Substitutions in a minibinder against a Brachybacterium SDR family oxidoreductase

Target sequence: MRSGGVLVNVSSGAATTGAPGEYVHYAAAKAGVDALTKGLAIEVAPRGIRVIGVAPGTVDTQVHADAGEPGRPERIARMHPMGRVGRPEEIASVIAFALSADAGYVAGTTIRAAGGV

Starting binder, 63 residues: MRRVRVGDVEPLVFTDLDEARRFVRDFLRERGLPPERAERYTRLMYRVFEGLGPEDSAVYVAN

The predicted pose of the binder on its target:
Amino acid sequence: MRSGGVLVNVSSGAATTGAPGEYVHYAAAKAGVDALTKGLAIEVAPRGIRVIGVAPGTVDTQVHADAGEPGRPERIARMHPMGRVGRPEEIASVIAFALSADAGYVAGTTIRAAGGV
Amino acid sequence: MRRVRVGDVEPLVFTDLDEARRFVRDFLRERGLPPERAERYTRLMYRVFEGLGPEDSAVYVAN
């Protein structure tokens, strides 16, 4: 009697930027997550299962934490077209949407929540 | 695993990779995915998550 359901996999903005000069292998792993999200979503769609990814950009989990680089928060903020990093609740809202019935036609894609990056 | 409120939904959230792999494998099998395919997908997915840390490995499941 089991049918339907939603899987959300957490990816990263690095999957599409490549994270050059820092974490290229992390970017490769997250791109792999996105590919698996797509492939599985196609295979299970006839069973009423949606599979979606969410790719956060830089998220401010501790607004006071920036040891080692004065001015880093301002520099990071300027790297985003929206002029700021994301908040944890903003990412949670995207995940909630992906899980909800309002996203009933969203499957096999990864939603980028990265402030324009 | 934990059931948490995220907006108007209460998904199961996994950060333990072995627990997540087994749960998702069974979730897929119960919904008709062939056992071999369910096993292969979940082993591959969670091997990709190895080494990334708990916050980078989160999986949400809702019914």
């Amino acid at each position: 009697m089991r049918s339907g359901g939603v899987l959300v996999n957490v990816s990263s903005g690095a999957a599409t930027t490549g994270a050059p000069g820092e974490y290229v292998h992390y970017a490769a792993a997250k791109a792999g997550v996105d590919a698996l999200t797509k492939g599985l979503a196609i295979e299970v769609a006839p069973r009423g299962i949606r599979v979606i990814g969410v790719a956060p950009g830089t998220v401010d989990t501790q607004v006071h934490a920036d040891a080692g680089e004065p001015g880093r928060p301002e520099r990071i903020a300027r790297m985003h077209p929206m002029g700021r990093v994301g908040r944890p609740e903003e990412i949670a809202s995207v995940i909630a949407f992906a899980l909800s019935a309002d996203a009933g036609y969203v499957a096999g894609t990864t939603i980028r929540a990265a402030g324009g990056v | 695993m934990r059931r948490v409120r995220v907006g108007d939904v209460e998904p199961l959230v996994f950060t333990d990779l072995d627990e997540a792999r087994r749960f998702v494998r069974d979730f897929l099998r119960e919904r008709g995915l062939p056992p071999e395919r369910a096993e292969r997908y979940t082993r591959l997915m969670y091997r990709v998550f190895e080494g990334l840390g708990p916050e980078d490995s989160a999986v949400y499941v809702a019914n």

The site on the oxidoreductase comprises a strand (Val6 to Val10), a helical face from Tyr26 to Val44, a helical patch from Ala92 to Leu99, and loops bearing Arg2, Arg47 and Ile49. It is largely hydrophobic. The binder meets it with two helices and pairs its third strand with the target strand.

All structures and effects on binding are computed, not measured, and may be mistaken. Each step is compared with the parent sequence, the best design up to that point. Below, target residues are labelled as such; all others belong to the binder.

Step 1. p.Tyr41Arg replaces a second-helix residue that rests on target Leu40. Affinity is expected to stay about the same, and the parent sequence stands. Arg41 keeps that contact and forms a salt bridge with target Glu43, but Arg37 loses its own bridge there, so one ion pair probably just replaces another.

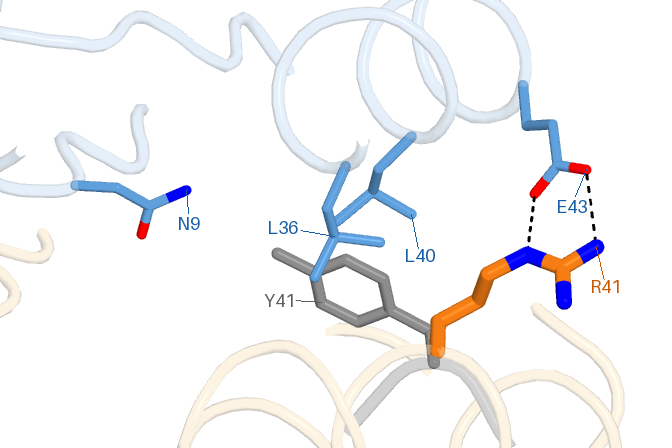
p.Tyr41Arg near target Leu40 and Glu43, with the old side chain gray, the new one orange and target residues blue. Only one of the repeated predictions is pictured each time, with dashes for its possible hydrogen bonds; only those that persist from model to model count as bonds in the text.

Step 2. p.Tyr60Leu alters a third-strand residue that hydrogen-bonds to target Val8, backbone to backbone, and packs against target Val10, Ile95 and Leu99. Little change in affinity is expected, and Tyr60 stays. Leucine preserves the backbone bond and touches target Val8 and Ile95, while the Arg37 salt bridge disappears. An aromatic ring seems dispensable here.

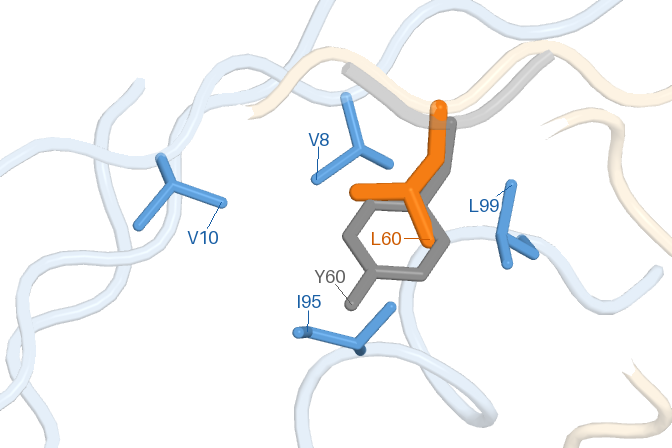
p.Tyr60Leu with target Val8, Val10, Ile95 and Leu99.

Step 3. p.Phe27Ile removes a first-helix ring lying against target Gly5, Leu7 and Ile49. The substitution is expected to reduce affinity and is dropped. The complex cannot be modelled reliably, but a shorter, branched side chain may be unable to cover this hydrophobic patch.

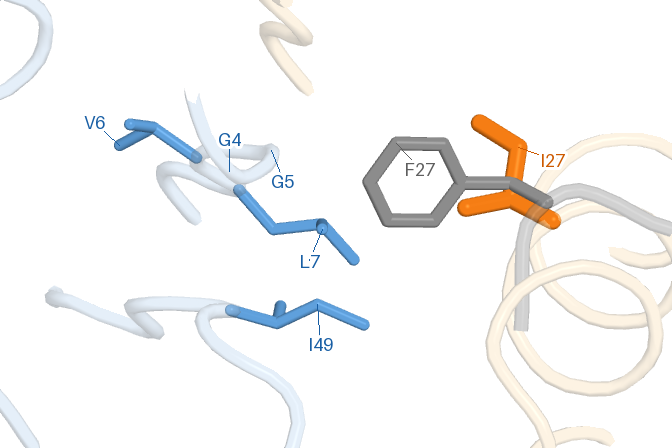
p.Phe27Ile with target Gly5, Leu7 and Ile49.

Step 4. p.Leu44Met changes a second-helix contact with target Leu36. Expected affinity is essentially unchanged, so Leu44 remains. Methionine touches the same residue, suggesting that either nonpolar side chain suffices.

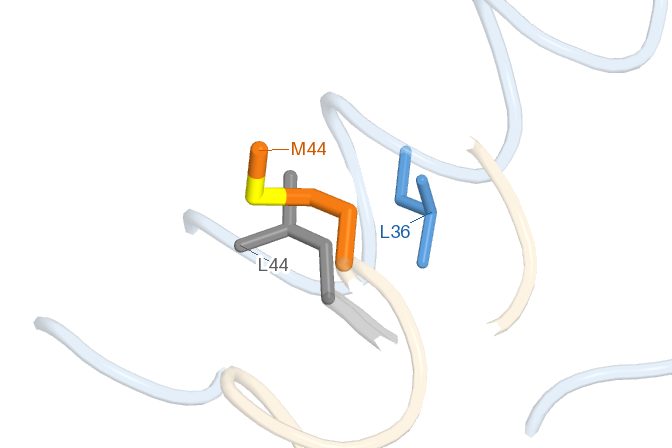
p.Leu44Met beside target Leu36.

Step 5. p.Tyr60Val shortens the strand residue that reaches target Val10, Ile95 and Leu99. No appreciable effect on affinity is expected, and the parent sequence is retained. Valine only grazes target Val8, and Glu30 stops packing against target Arg2. The contacts do not explain this tolerance, although valine is well suited to strands.

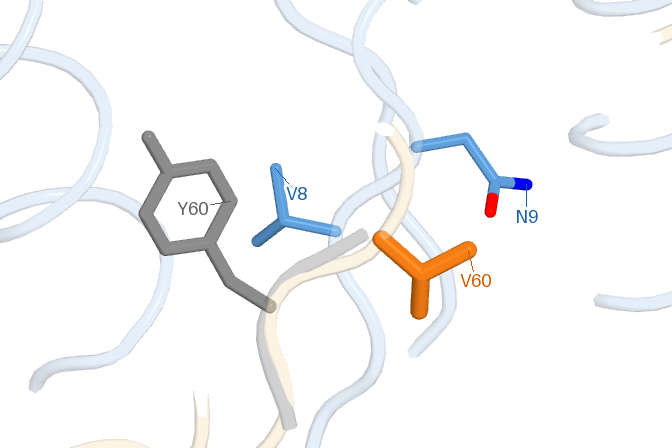
p.Tyr60Val near target Val8 and Asn9, with the old binder superimposed on the new pose.

Step 6. p.Leu52Ala trims a second-helix side chain that meets target Tyr26, Ala29 and Lys30. This is expected to enhance affinity greatly, and the variant becomes the parent sequence. Alanine still touches target Tyr26 and Lys30, and Phe49 now reaches target Asn9. Leucine may have crowded the target helix, with the methyl group allowing a better fit.

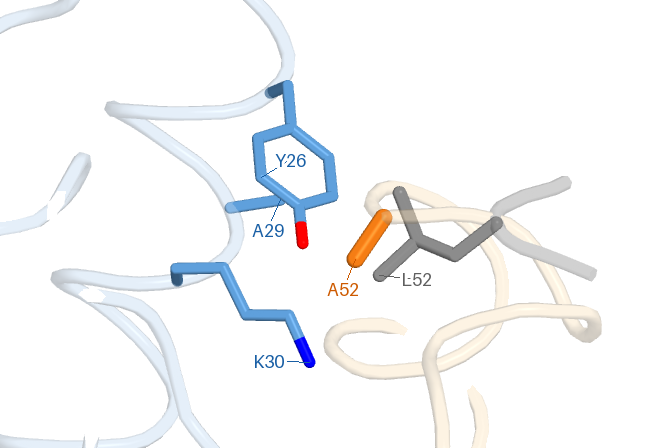
p.Leu52Ala with target Tyr26, Ala29 and Lys30.

Step 7. p.Arg31Asp reverses a first-helix charge close to target Arg2. Arg31 packs against target Arg2, Ser3 and Ile49, and hydrogen-bonds to the backbone of target Gly4 and, through its own backbone, to target Arg47. A large reduction in affinity is expected, and Arg31 stays. Aspartate retains target Arg47 and Ile49 but loses the other contacts. Val59 gains target Leu7 as Phe27 leaves it, and Glu30 loses its salt bridge and backbone bond to target Arg2. Arginine's reach apparently matters more than the nearby like charge.

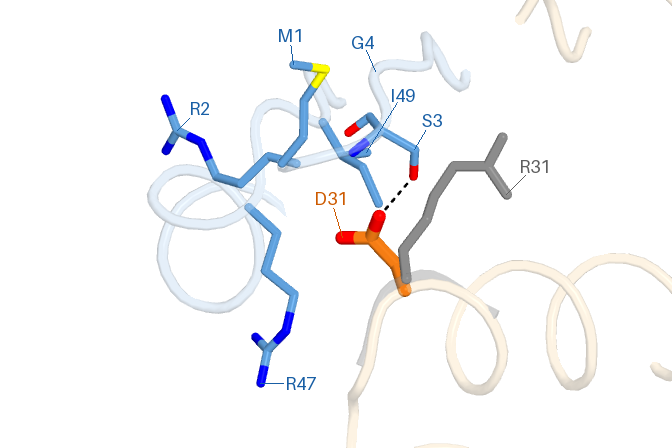
p.Arg31Asp with target Arg2, Gly4, Arg47 and Ile49.

Step 8. p.Leu28Phe enlarges a first-helix residue in contact with target Leu40. It is expected to reduce affinity and is not adopted. The ring adds target Val44 and Ile49, but Phe27 and Val61 both come away from target Leu7. In this sequence, the extra bulk seems to displace useful neighboring contacts.

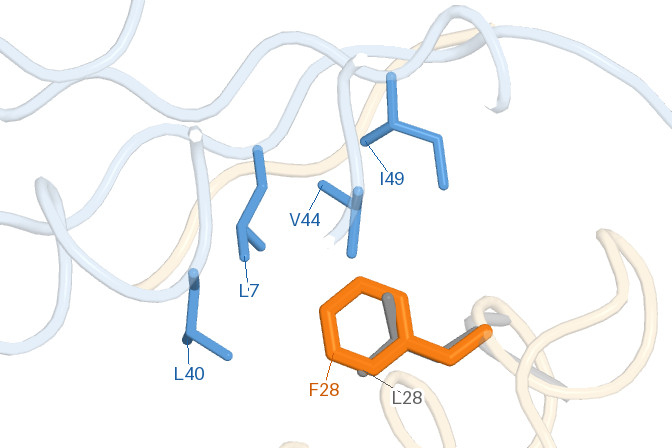
p.Leu28Phe with target Leu7, Leu40, Val44 and Ile49.

Step 9. p.Arg31Gln/p.Phe49Trp/p.Ala58Thr/p.Tyr60Ser alters Arg31 at the target's N-terminal loop, Phe49 against target Asn9 and Val33, and the strand residues paired with target Val10 and Val8. The combination is expected to reduce affinity sharply and is discarded. No dependable structure emerges, and the loss cannot be assigned to any one substitution.

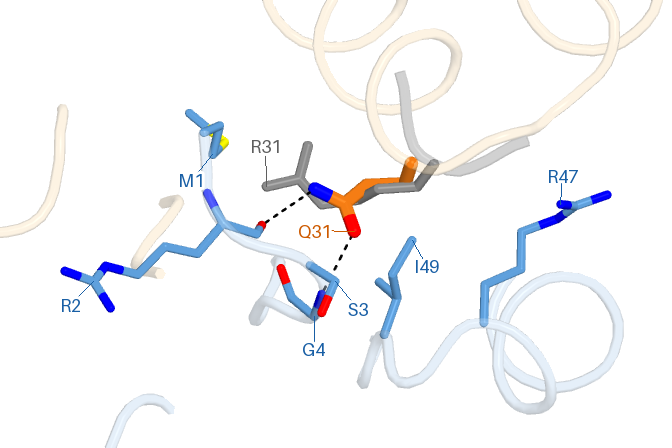
p.Arg31Gln with target Arg2, Gly4, Arg47 and Ile49.

Step 10. p.Glu30Lys/p.Met45Leu/p.Tyr60Lys/p.Val61Ile changes the salt-bridge partner of target Arg2 and residues that pack against target Leu36, Ile95 and Leu7, respectively. Expected affinity falls steeply, so the parent sequence stands. The binding arrangement is uncertain. Lysine could be repelled by target Arg2 or sit poorly on the hydrophobic patch, but neither effect is isolated.

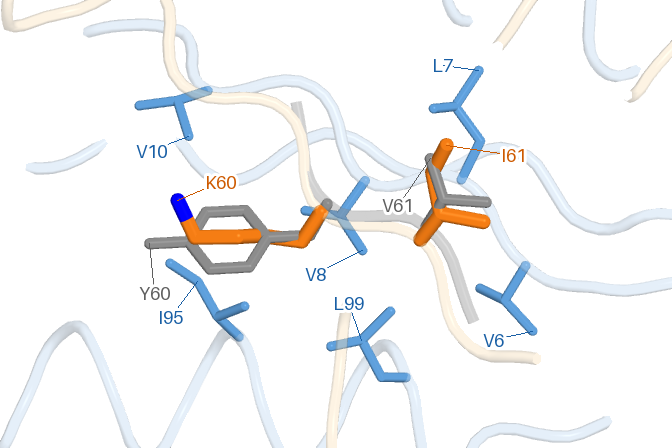
p.Tyr60Lys/p.Val61Ile with target Leu7, Val10, Ile95 and Leu99.

Step 11. p.Arg31Tyr puts a ring in place of the arginine spanning target Arg2, Gly4, Arg47 and Ile49. This is expected to reduce affinity substantially and is set aside. Tyrosine keeps the target Gly4 hydrogen bond but not the one to target Arg47. Val59 gains target Leu7, Phe27 and Val61 lose it, and Glu30 loses its backbone bond to target Arg2. Since aspartate causes similar disruption, a long, flexible side chain may be needed to keep these neighbors seated.

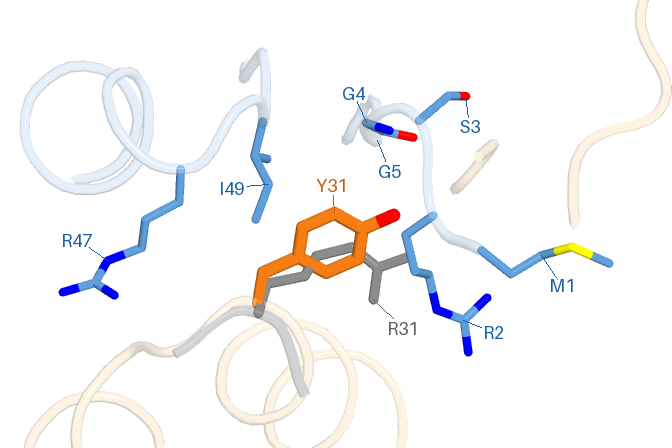
p.Arg31Tyr with target Arg2, Gly4, Arg47 and Ile49.

Step 12. p.Val6Phe/p.Val9Leu/p.Arg31Asp/p.Val59Met replaces Val6 against target Ala92 and Ala96, Val9 against target Leu99, Arg31 at the N-terminal loop of the target, and Val59, which skims the target strand. Much lower affinity is expected, and none is kept. The variant has no reliable predicted placement. Asp31 could account for the loss, given step 7, leaving the other effects unknown.

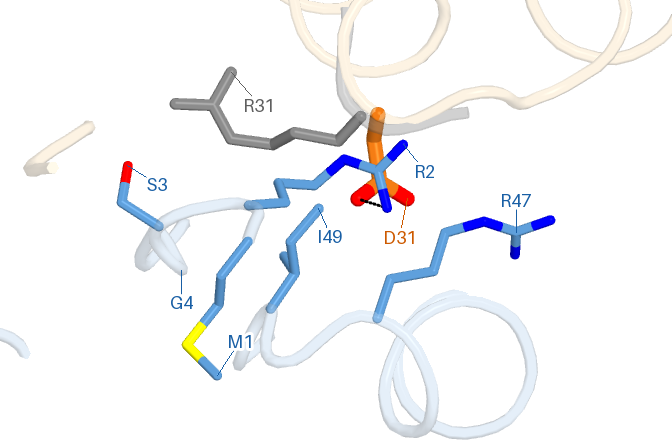
p.Arg31Asp with target Arg2, Ser3, Gly4 and Arg47.

Step 13. p.Val6Leu lengthens the first-strand residue facing target Ala92 and Ala96. The substitution is expected to enhance affinity and joins Ala52 in the parent sequence. Leucine packs against target Ile95 and Ala96, and Val9 gains target Ser100. The longer side chain probably fits this nonpolar helical surface more closely.

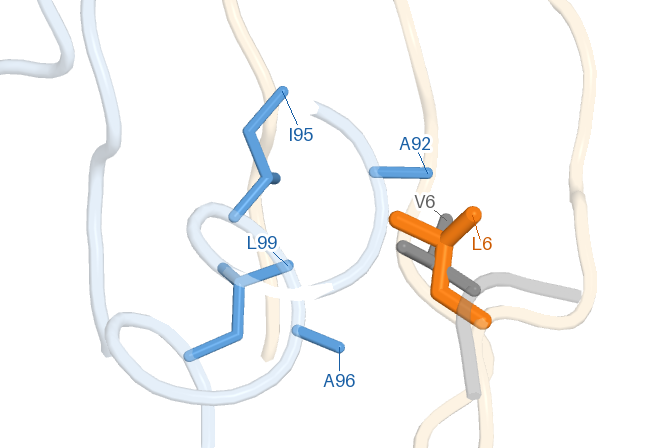
p.Val6Leu with target Ala92, Ile95, Ala96 and Leu99.

Step 14. p.Met45Gln makes a second-helix contact with target Leu36 polar. It is expected to reduce affinity considerably, and Met45 is retained. Glutamine still touches target Leu36 and adds a hydrogen bond to target Asn9, which probably fails to repay the cost of removing water from an amide in hydrophobic surroundings.

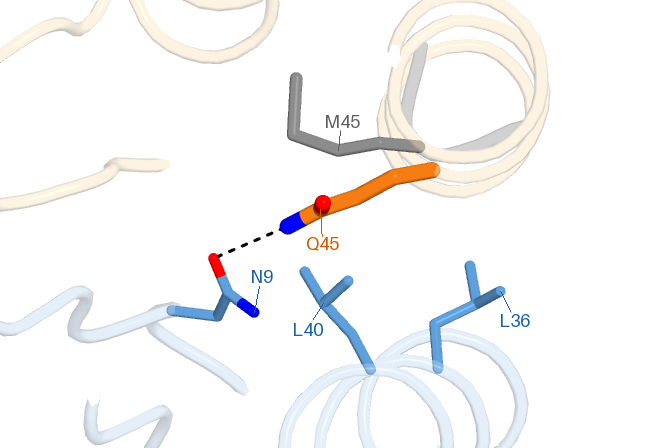
p.Met45Gln with target Asn9, Leu36 and Leu40.

Step 15. p.Met45Ile places a branched hydrocarbon at the same contact with target Leu36. A reduction in affinity is expected, smaller than with glutamine, and the parent sequence is unchanged. The contact persists and so does not explain the loss. Methionine's unbranched shape may matter alongside its hydrophobicity.

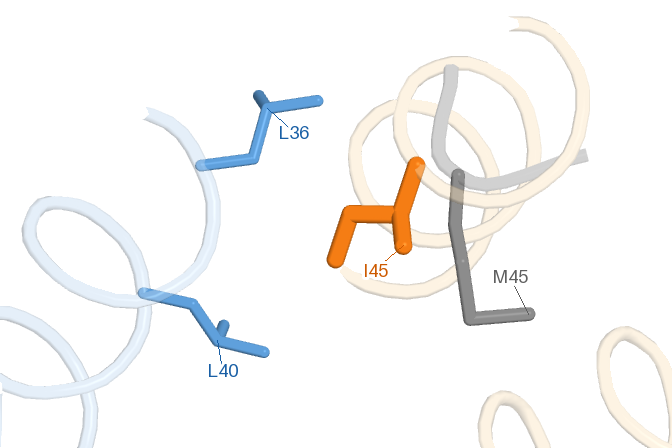
p.Met45Ile with target Leu36 and Leu40.

Step 16. p.Tyr60Gly removes the side chain covering target Val10, Ile95 and Leu99. Affinity is expected to drop markedly, so Tyr60 stays. Only the backbone bond to target Val8 remains. Because valine was tolerated with little packing, albeit in an earlier parent sequence, glycine may also act by loosening the strand.

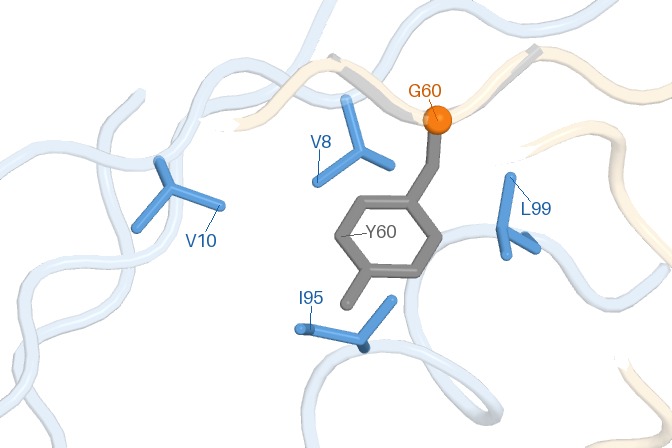
p.Tyr60Gly with target Val8, Val10, Ile95 and Leu99.

Step 17. p.Asp56Asn neutralizes a loop residue that touches target Tyr26 and hydrogen-bonds through its backbone to target Lys30. The expected effect on affinity is negligible, and Asp56 remains. Both interactions survive, suggesting that the charge contributes little.

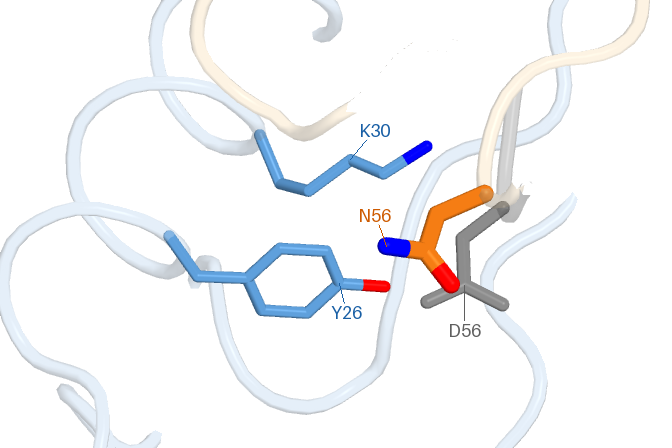
p.Asp56Asn with target Tyr26 and Lys30.

Step 18. p.Val9Ile/p.Leu33Tyr/p.Val59Ile/p.Tyr60Leu changes Val9 against target Ala96, Leu99 and Ser100, and Tyr60 against target Val10, Ile95 and Leu99. Leu33 lies loosely by target Val44 and Arg47, and Val59 by the target strand. Affinity is expected to hold roughly level, and the set is not carried forward. Tyr33 packs against target Leu40 and Val44 and hydrogen-bonds to target Glu43, which Tyr41 releases. Leu60 trades target Val10 for Val8, Ile9 loses target Ser100, and Leu6 loses target Ile95. Gains and losses may cancel.

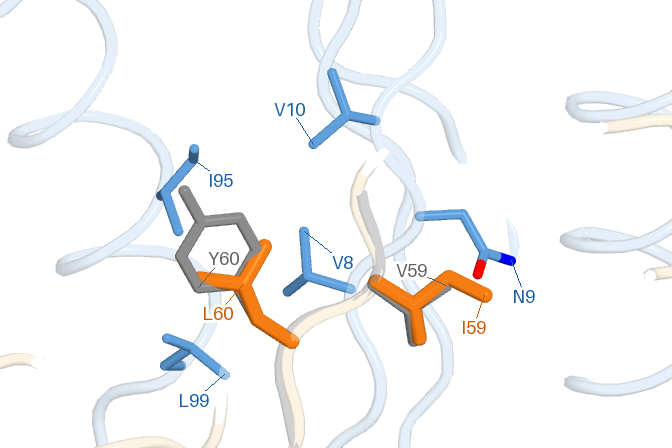
p.Val59Ile/p.Tyr60Leu with target Val8, Val10, Ile95 and Leu99.

Step 19. p.Leu28Phe/p.Arg37Lys/p.Tyr41Arg/p.Val59Ile replaces Leu28 against target Leu40, Arg37 in its salt bridge with target Glu43, Tyr41 against both, and Val59 beside the target strand. Together these are expected to enhance affinity, and all enter the parent sequence. Phe28 spans target Leu7, Leu40, Val44 and Ile49, and unlike in step 8, Phe27 and Val61 stay on target Leu7. Arg41 takes over the salt bridge, while Lys37 and Ile59 make only slight contact. Leu33 packs against target Arg47 as Arg31 loses its bond there. The ring may fit better in this context, but no substitution can be credited alone.

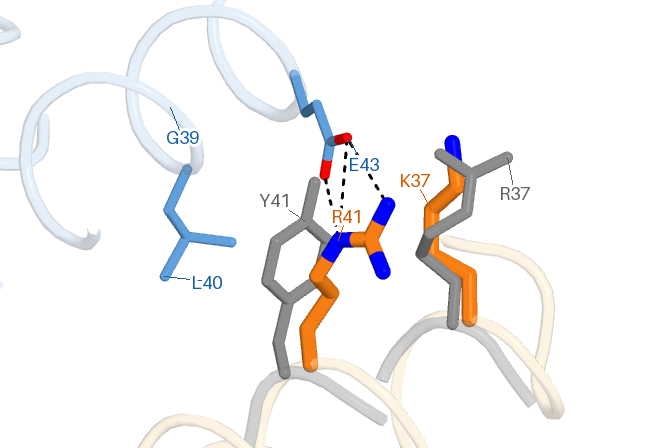
p.Arg37Lys/p.Tyr41Arg with target Leu40 and Glu43.

The best design is that of step 19, p.Val6Leu/p.Leu28Phe/p.Arg37Lys/p.Tyr41Arg/p.Leu52Ala/p.Val59Ile relative to the start. Its interface is modelled with confidence, and its expected affinity is far higher than the starting binder's.

Final sequence: MRRVRLGDVEPLVFTDLDEARRFVRDFFRERGLPPEKAERRTRLMYRVFEGAGPEDSAIYVAN

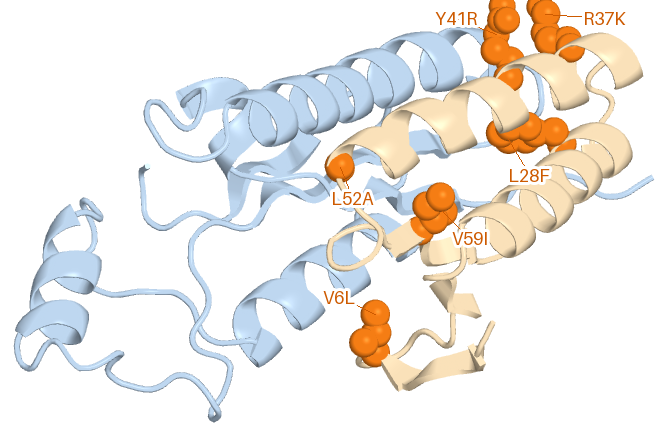
The final complex, with the target pale blue, the binder pale orange and side chains that differ from the start as orange spheres.

Against this target, the predictions favor closely fitted hydrophobic packing around paired strands, with the backbones of binder residues 58, 60 and 62 bonded to target Val10, Val8 and Val6. They favor small Ala52 by target Tyr26 and Lys30, Leu6 on target Ile95 and Ala96, aromatic Phe27 over target Leu7 and Ile49, and flexible, nonpolar Met45 on target Leu36. At the polar edges, the best design keeps long Arg31 along the target's N-terminal loop, Glu30 opposite target Arg2, and an arginine paired with target Glu43.

Position 44 accepts leucine or methionine, position 56 aspartate or asparagine, and position 60 tyrosine, leucine or valine. The predictions disfavor isoleucine at 27, aspartate or tyrosine at 31, glutamine or isoleucine at 45, leucine at 52 and glycine at 60. Phe28 is favored only in combination, where its neighbors keep their hold on target Leu7.